Redesigning a nanobody against reductive dehalogenase subunit A

The nanobody in these trials covers a patch of helices and loops on a bacterial protein, reductive dehalogenase subunit A. The patch has a hydrophobic centre, bordered by charged side chains and a glycine-rich stretch. All structures here are predictions, and every binding outcome is computed from them rather than measured.

Target sequence: MTVTRFQDFPLADRDREWDGDSAEQRVRKWAGAEDEPNAAYRDAHVWYDGEKPENFTSYKLLFADVIGGELKAVPRAVMAAGNVMQGGRGGVDLPPGDIDRVKNHLARYYQKMGETAPWDR

Starting nanobody: DVQLVESGGGLVQAGGSLRVSCAASGRTGTGFWLGWFRQAPGKEREFVAAIHTNFGLEYYADSVKGRFTISRDSAKNTVYLQMNSLKPEDTAVYYCAATYDGWTDRIRKTKRYEYWGQGTQVTVSS

Folding the sequences together gives this model.
Amino acid sequence: MTVTRFQDFPLADRDREWDGDSAEQRVRKWAGAEDEPNAAYRDAHVWYDGEKPENFTSYKLLFADVIGGELKAVPRAVMAAGNVMQGGRGGVDLPPGDIDRVKNHLARYYQKMGETAPWDR
Amino acid sequence: DVQLVESGGGLVQAGGSLRVSCAASGRTGTGFWLGWFRQAPGKEREFVAAIHTNFGLEYYADSVKGRFTISRDSAKNTVYLQMNSLKPEDTAVYYCAATYDGWTDRIRKTKRYEYWGQGTQVTVSS
């Protein structure tokens, strides 16, 4: 499986700014994954390459951050990922069978935020 | 504003490999697309590959898929294009480009990119 299971993480504040590079570093440290990826690190991403799970570059669509010692889904990150996914026609380098699953995973966080994902509007 | 500097171009024999780099500096933002374009003499500039700096999503032109790999080193804010199995038709000036446009179907279009490097020459001899 290459799309991560929806873990229903708590949401961060709606207006919290999110920086992917800083968030990735905090998630890596929080997960105890500084030397290599693990399940906790994986769960903060929507997608990963199950053929090469030992590579950090195998993990895509980080949507979370560590806030107050907790891993939280960040609304700004979820919406930014949704914007990147909504155009899809150019053949993003993800397995075609995973595209709808990625969108469905993100859409569940949209729903949790009281929003509708761009492709469901 | 973002400044983009390409490096690593050169001469290589057909079948060989070469890695070009794009160092991004200046405005530090959240996510943006970094793309590679190329222009052969007498041809229009064409899309090669792109990567999203926050989400790691990658796009490739059909002509390079399976041969070229785009990657990013976030610590250095540098994007790489690893070019394997090079062919003479890969000969071109390779340009790095950046855009904050969030629409993935637009990242293949030169007109959507706001920032451009000066280019690095890649020559593949037969």

In the starting model, the binder's CDR2 loop lays F55 and L57 on the hydrophobic centre, while CDR3 reaches the glycine-rich stretch. Each trial makes replacements in the working design, meaning the best design so far, and is compared with it.

Trial 1 makes D105->K in CDR3, where the aspartate grazes target G87. Computed binding goes down, so the replacement is dropped. The lysine brushes target R89, and charge repulsion may contribute, though so faint a contact explains little.

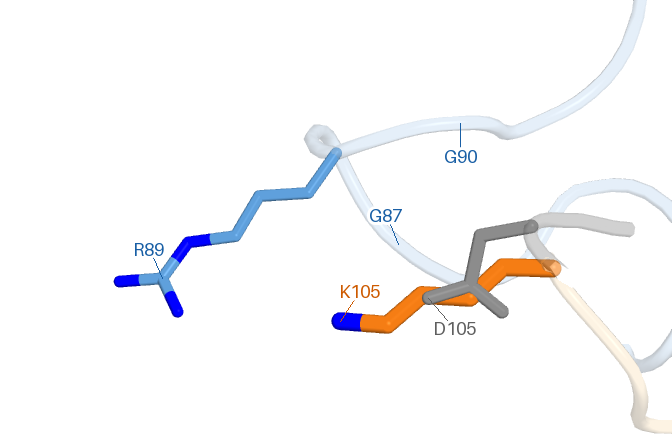
D105->K near target G87, R89 and G90, with the old side chain gray, the new one orange and target residues blue. These views use one predicted model apiece and draw its polar contacts as dashes; some don't hold up in repeat predictions, and the text doesn't count them.

Trial 2 combines G56->I + E58->K + Y59->F + G102->V. In CDR2, the G56 backbone hydrogen-bonds to target K60, E58 forms a salt bridge with that lysine, and Y59 rests on target G90, G91 and V92. In CDR3, G102 skims target N83 and V84. Computed binding drops sharply, and no reliable complex is predicted. Reversing the charge beside target K60 is one plausible cause.

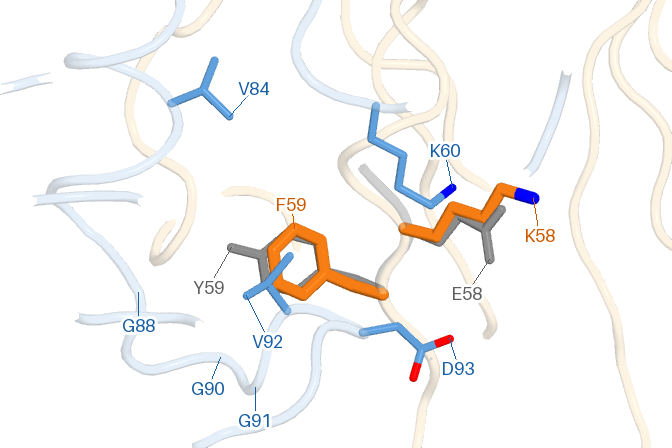
Y59->F + E58->K, overlaid on the working design's pose, with target K60, G91, V92 and D93.

Trial 3 tries G56->R + L57->R + D105->P. Binder G56 meets target K60, D105 sits at the interface's edge, and L57 nestles against target L61, V84, V92 and L94. Computed binding goes far down. The binder's position becomes uncertain, perhaps because arginine 57 brings a charge into hydrophobic surroundings, though that replacement is not tested alone.

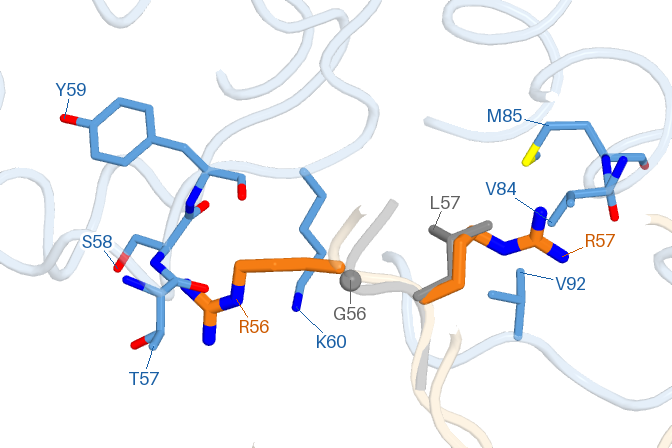
L57->R + G56->R, overlaid on the working design's pose, with target Y59, K60, V84 and V92.

Trial 4 makes N54->Q + L57->F + T104->S + R108->P. Besides the hydrophobic L57, this changes N54, which contacts target W18 and the G20 backbone, T104, which contacts target V84 and the G88 backbone, and R108, which grazes target G90 and G91. The result is a large fall in computed binding. With no dependable structure, the cause cannot be assigned.

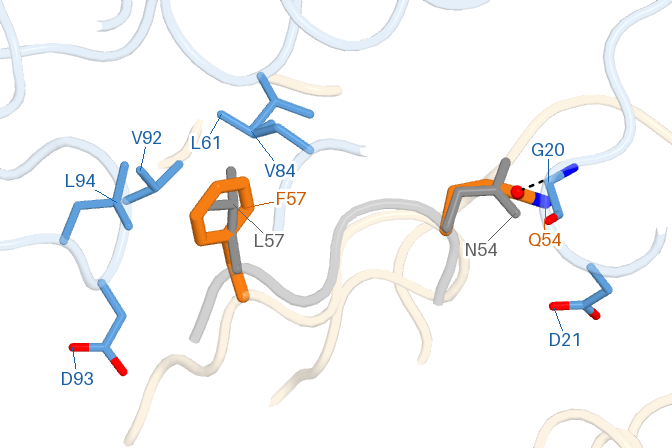
L57->F + N54->Q with target G20, D21, L61, V84 and L94.

Trial 5 is G29->D + T30->I + G56->S. Both CDR1 residues lightly touch target D19, T30 also meets target W18, and G56 bonds to target K60. Computed binding falls steeply, leaving no clear binding arrangement. An added acid near target D19 may be unfavorable.

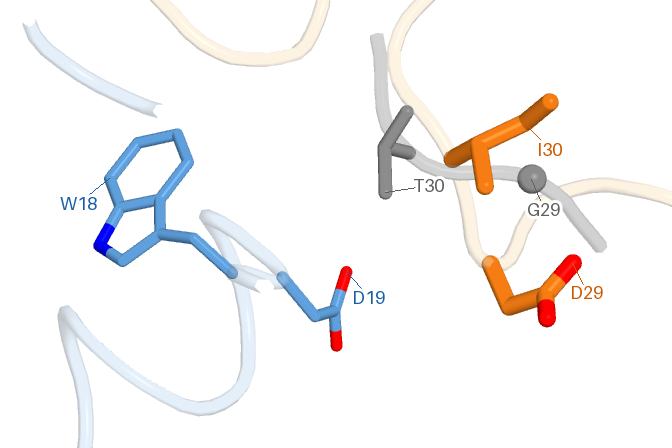
T30->I + G29->D, overlaid on the working design's pose, with target W18 and D19.

Trial 6 tests E58->Y alone. The glutamate pairs with target K60 and shares a backbone hydrogen bond with target D93, whose like charge lies close by. Computed binding goes down a long way, and the binder is no longer placed reliably. Losing the salt bridge probably outweighs any relief from repulsion.

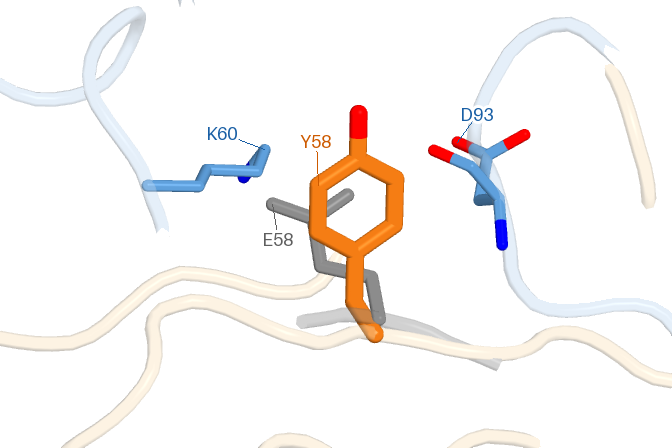
E58->Y, overlaid on the working design's pose, with target K60 and D93.

Trial 7 brings F55->Y + G56->S + T104->I. Binder F55 sits among target W18, L61, A80, A81 and V84, while G56 and T104 hydrogen-bond to target K60 and G88, respectively. Computed binding drops heavily. The new contacts are uncertain, but a tyrosine hydroxyl could be costly to bury in that nonpolar pocket.

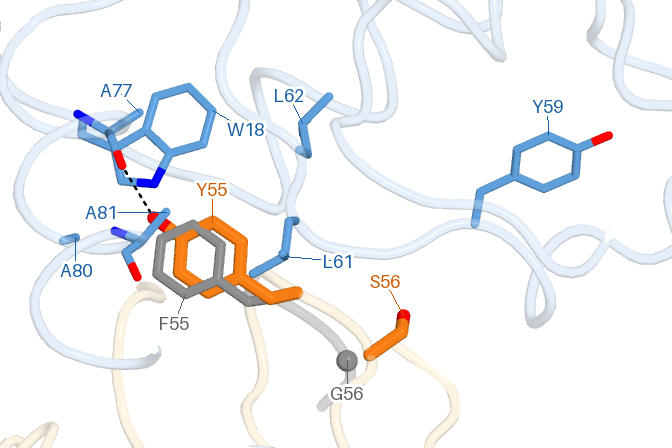
F55->Y + G56->S with target W18, L61, A77, A80 and A81.

Trial 8 makes N54->K + G102->D + D105->N. Binder N54 lies against target W18 and G20, and the two CDR3 residues have only glancing contact with target N83, V84 and G87. Computed binding goes down markedly. The model is too unsettled to show which replacement matters.

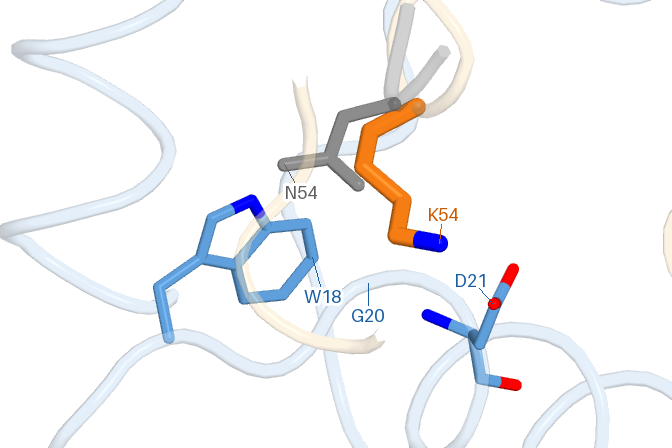
N54->K with target W18, G20 and D21.

Trial 9 isolates F55->L, in the pocket lined by target W18, L61, A80, A81 and V84. A steep drop in computed binding follows, with no trustworthy pose. Leucine is hydrophobic too, so the pocket seems to need the size and flat shape of the phenyl ring.

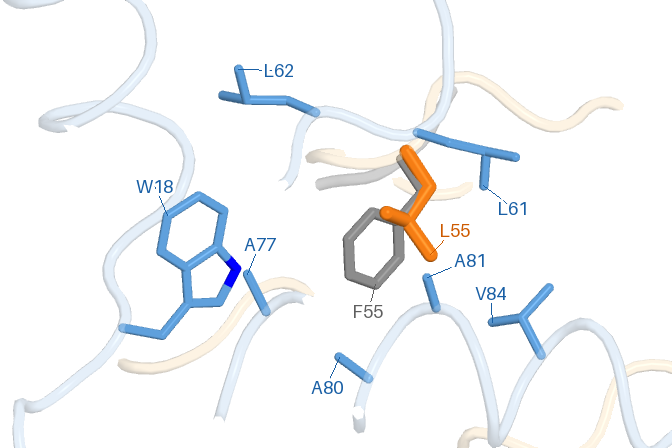
F55->L with target W18, L61, A80, A81 and V84.

Trial 10 applies E58->W to the salt-bridge partner of target K60. Computed binding falls far, and the complex is poorly defined. Tryptophan, like tyrosine, cannot pair charges with lysine, which supports a role for the acid. The starting nanobody remains the working design.

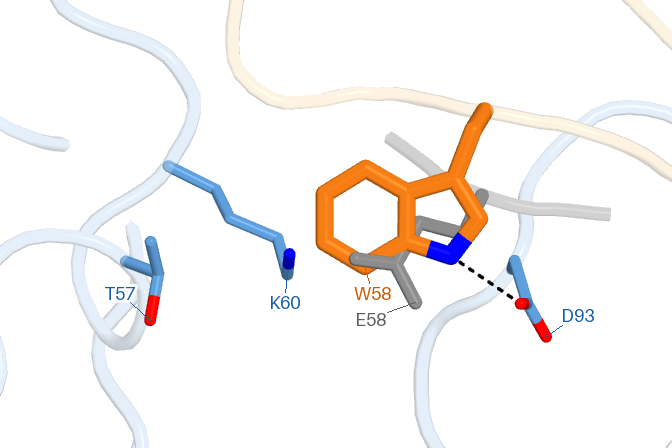
E58->W with target T57, K60 and D93.

Trial 11 makes N54->W, where the asparagine leans on target W18 and hydrogen-bonds to the target's G20 backbone. Computed binding goes up, and this becomes the working design. The tryptophan spreads across target W18, D19 and G20. Its broad ring probably more than repays the lost hydrogen bond and a lost contact between binder L57 and target V84.

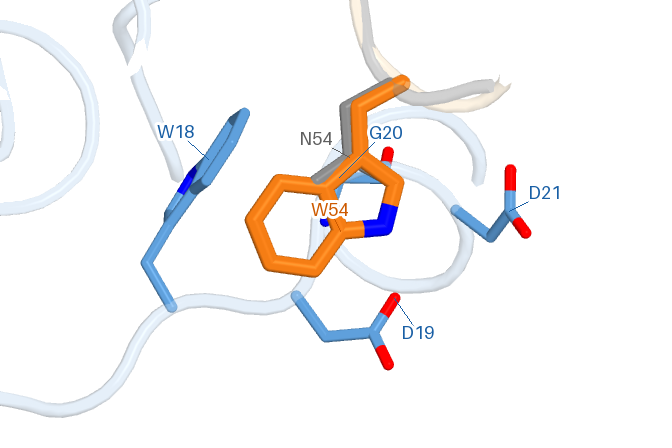
N54->W with target W18, D19, G20 and D21.

Trial 12 combines W54->Q + E58->T + T104->S + D105->R. Binder W54 covers target W18 to G20, E58 pairs with target K60, T104 now touches target V84, G91 and V92, and D105 grazes target G87. Computed binding goes sharply down. No convincing complex emerges, plausibly because the ring and the salt bridge disappear together.

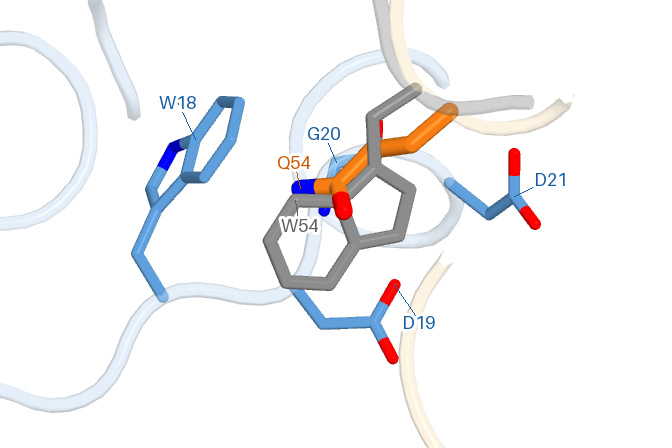
W54->Q, overlaid on the working design's pose, with target W18, D19, G20 and D21.

Trial 13 is H52->Y + Y59->E + G102->T + R108->K. In CDR2, H52 presses on target V84 and Y59 on target G91 and V92, while G102 and R108 make marginal contacts. There is a large drop in computed binding and no reliable placement. Crowding at binder position 52 or loss of the ring at 59 could be responsible.

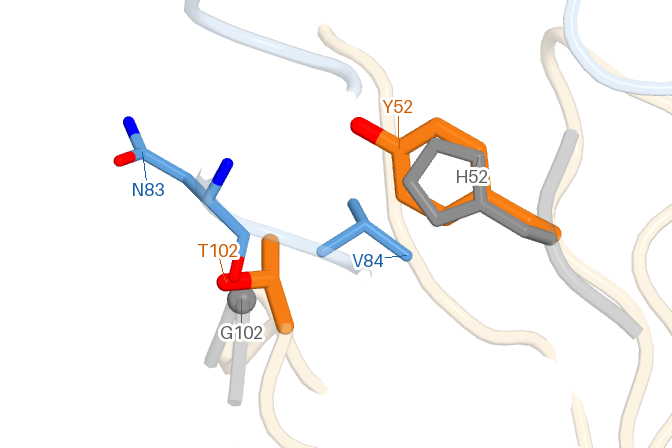
G102->T + H52->Y, overlaid on the working design's pose, with target N83 and V84.

Trial 14 tries G56->R + G102->K + W103->F. Binder G56 offers only its backbone bond to target K60, G102 skims target N83 and V84, and W103 lies on target Q86. Computed binding rises, and all three replacements are kept. Binder R56 retains the backbone bond and adds a salt bridge to target E24, plus hydrogen bonds to target Y41 and the backbones of target F56 and Y59. Binder K102 meets target N83, F103 stays on target Q86, and L57 regains target V84. The arginine's network is the likeliest contributor, despite the nearby positive charge of target R28, but its effect is not isolated.

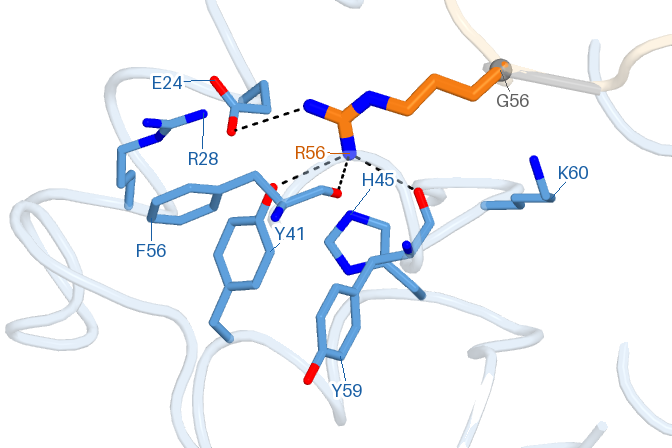
G56->R with target E24, R28, Y41, F56, Y59 and K60.

Trial 15 repeats D105->K in this working design, where the aspartate has no consistent target contact. Computed binding is about unchanged, and the aspartate stays. The lysine only brushes target Q86, G87 and G88. It no longer meets target R89, which may explain the difference from trial 1.

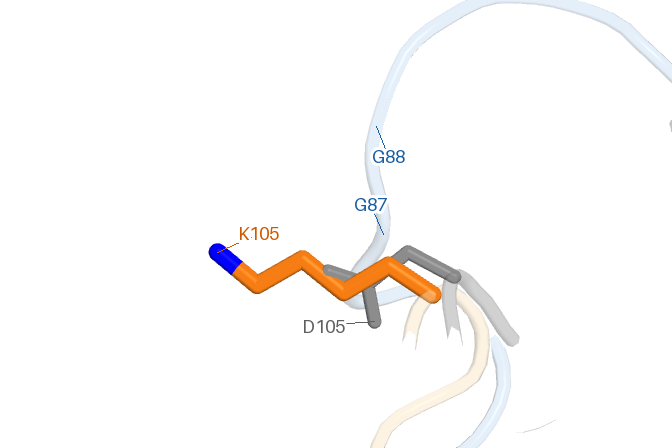
D105->K with target G87 and G88.

Trial 16 makes F55->I + Y59->D + R108->S. Binder F55 fills the hydrophobic pocket, Y59 covers target G91 and V92, and R108 grazes target G90 and G91. Computed binding plunges, and the pose becomes uncertain. Given trial 9, removing the phenyl ring may be enough to account for this.

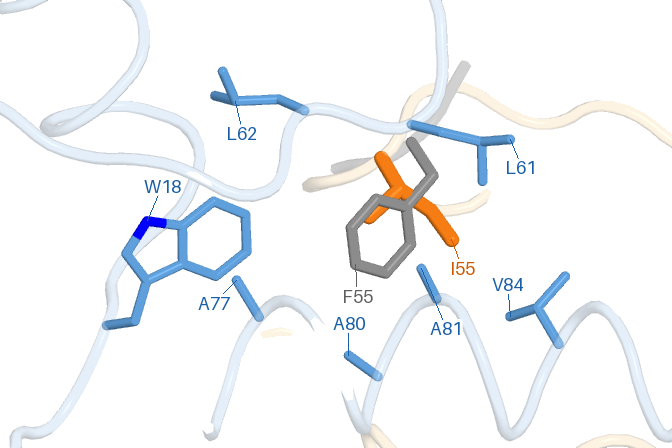
F55->I with target W18, L61, A80, A81 and V84.

Trial 17 combines F55->T + E58->D + Y59->H + F103->W. The old residues contact, in order, the target's pocket, its K60 and D93, its G91 and V92, and its Q86. Computed binding goes far down. Binder T55 keeps target L61 and V84 but loses W18, A80 and A81. Binder D58 holds the salt bridge without the backbone bond to target D93, H59 shifts to target V92 and D93, and W103 stays on target Q86. An underfilled pocket probably outweighs new bonds from binder Y60 and K65 to target D93.

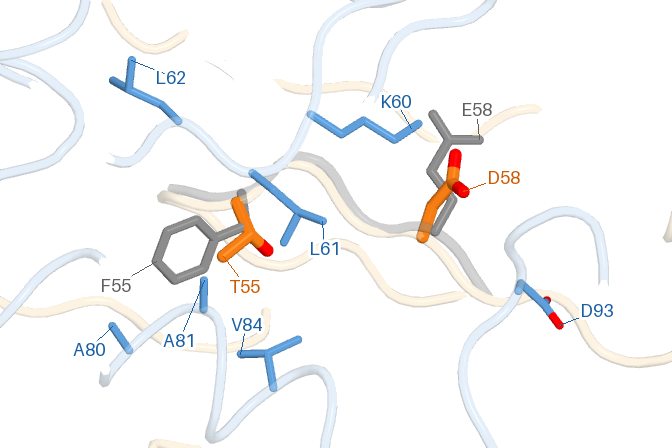
F55->T + E58->D with target K60, L61, A80, A81, V84 and D93.

Trial 18 makes T53->N + T104->S + D105->K + R106->Y. Binder T53 grazes target D21, T104 hydrogen-bonds to the target's G88 backbone, and the other two have no lasting contact. Computed binding goes up, and the set is carried forward. Binder S104 bonds to the backbones of target V84 and G87, and K105 rests on target G87, while N53 remains marginal and Y106 has no steady contact. Elsewhere, binder W54 gains a hydrogen bond to target D19, Y59 replaces E58 and Y60 in contacting target D93, and F103 takes over target N83 from K102. A better fit along the glycine-rich stretch seems likely, but no single replacement can be credited.

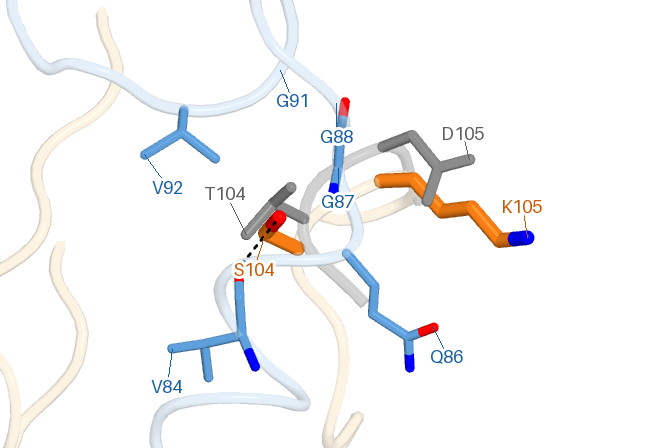
T104->S + D105->K with target V84, Q86, G87 and G88.

The best design overall carries the replacements from trials 11, 14 and 18, and its computed binding is far above that of the start.

Final nanobody: DVQLVESGGGLVQAGGSLRVSCAASGRTGTGFWLGWFRQAPGKEREFVAAIHNWFRLEYYADSVKGRFTISRDSAKNTVYLQMNSLKPEDTAVYYCAATYDKFSKYIRKTKRYEYWGQGTQVTVSS

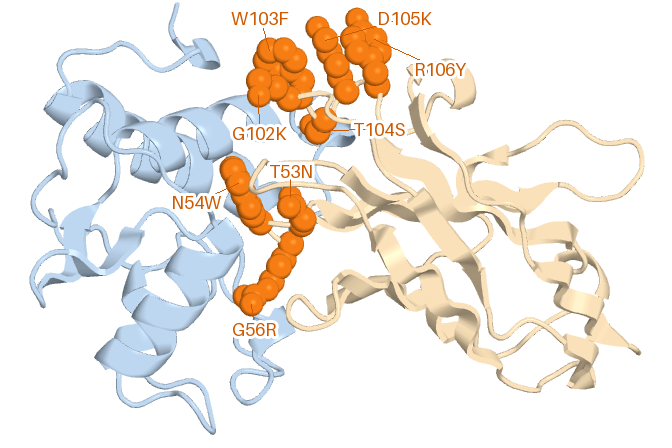
The final complex, with the target pale blue, the binder pale orange and side chains that differ from the start as orange spheres.

The predictions favor an interface carried by the binder's CDR2. Position 55 suits phenylalanine, which fills the target's hydrophobic pocket, with leucine beside it at 57. Position 54 suits a broad tryptophan ring over target W18 to G20, and 58 suits a glutamate facing target K60. Arginine at 56, reaching target E24 and Y41, and tyrosine at 59 are supported only by combined replacements. The same holds in CDR3 for phenylalanine at 103, a small hydrogen-bonding serine at 104 and lysine at 105, which brings no gain alone. Binder W33 on target V84 and framework R72 paired with target D21 complete the modelled interface but are untested. The predictions argue most clearly against a smaller side chain at 55 or an aromatic in place of the acid at 58, and more tentatively against a charge at 57 or an acid at 59.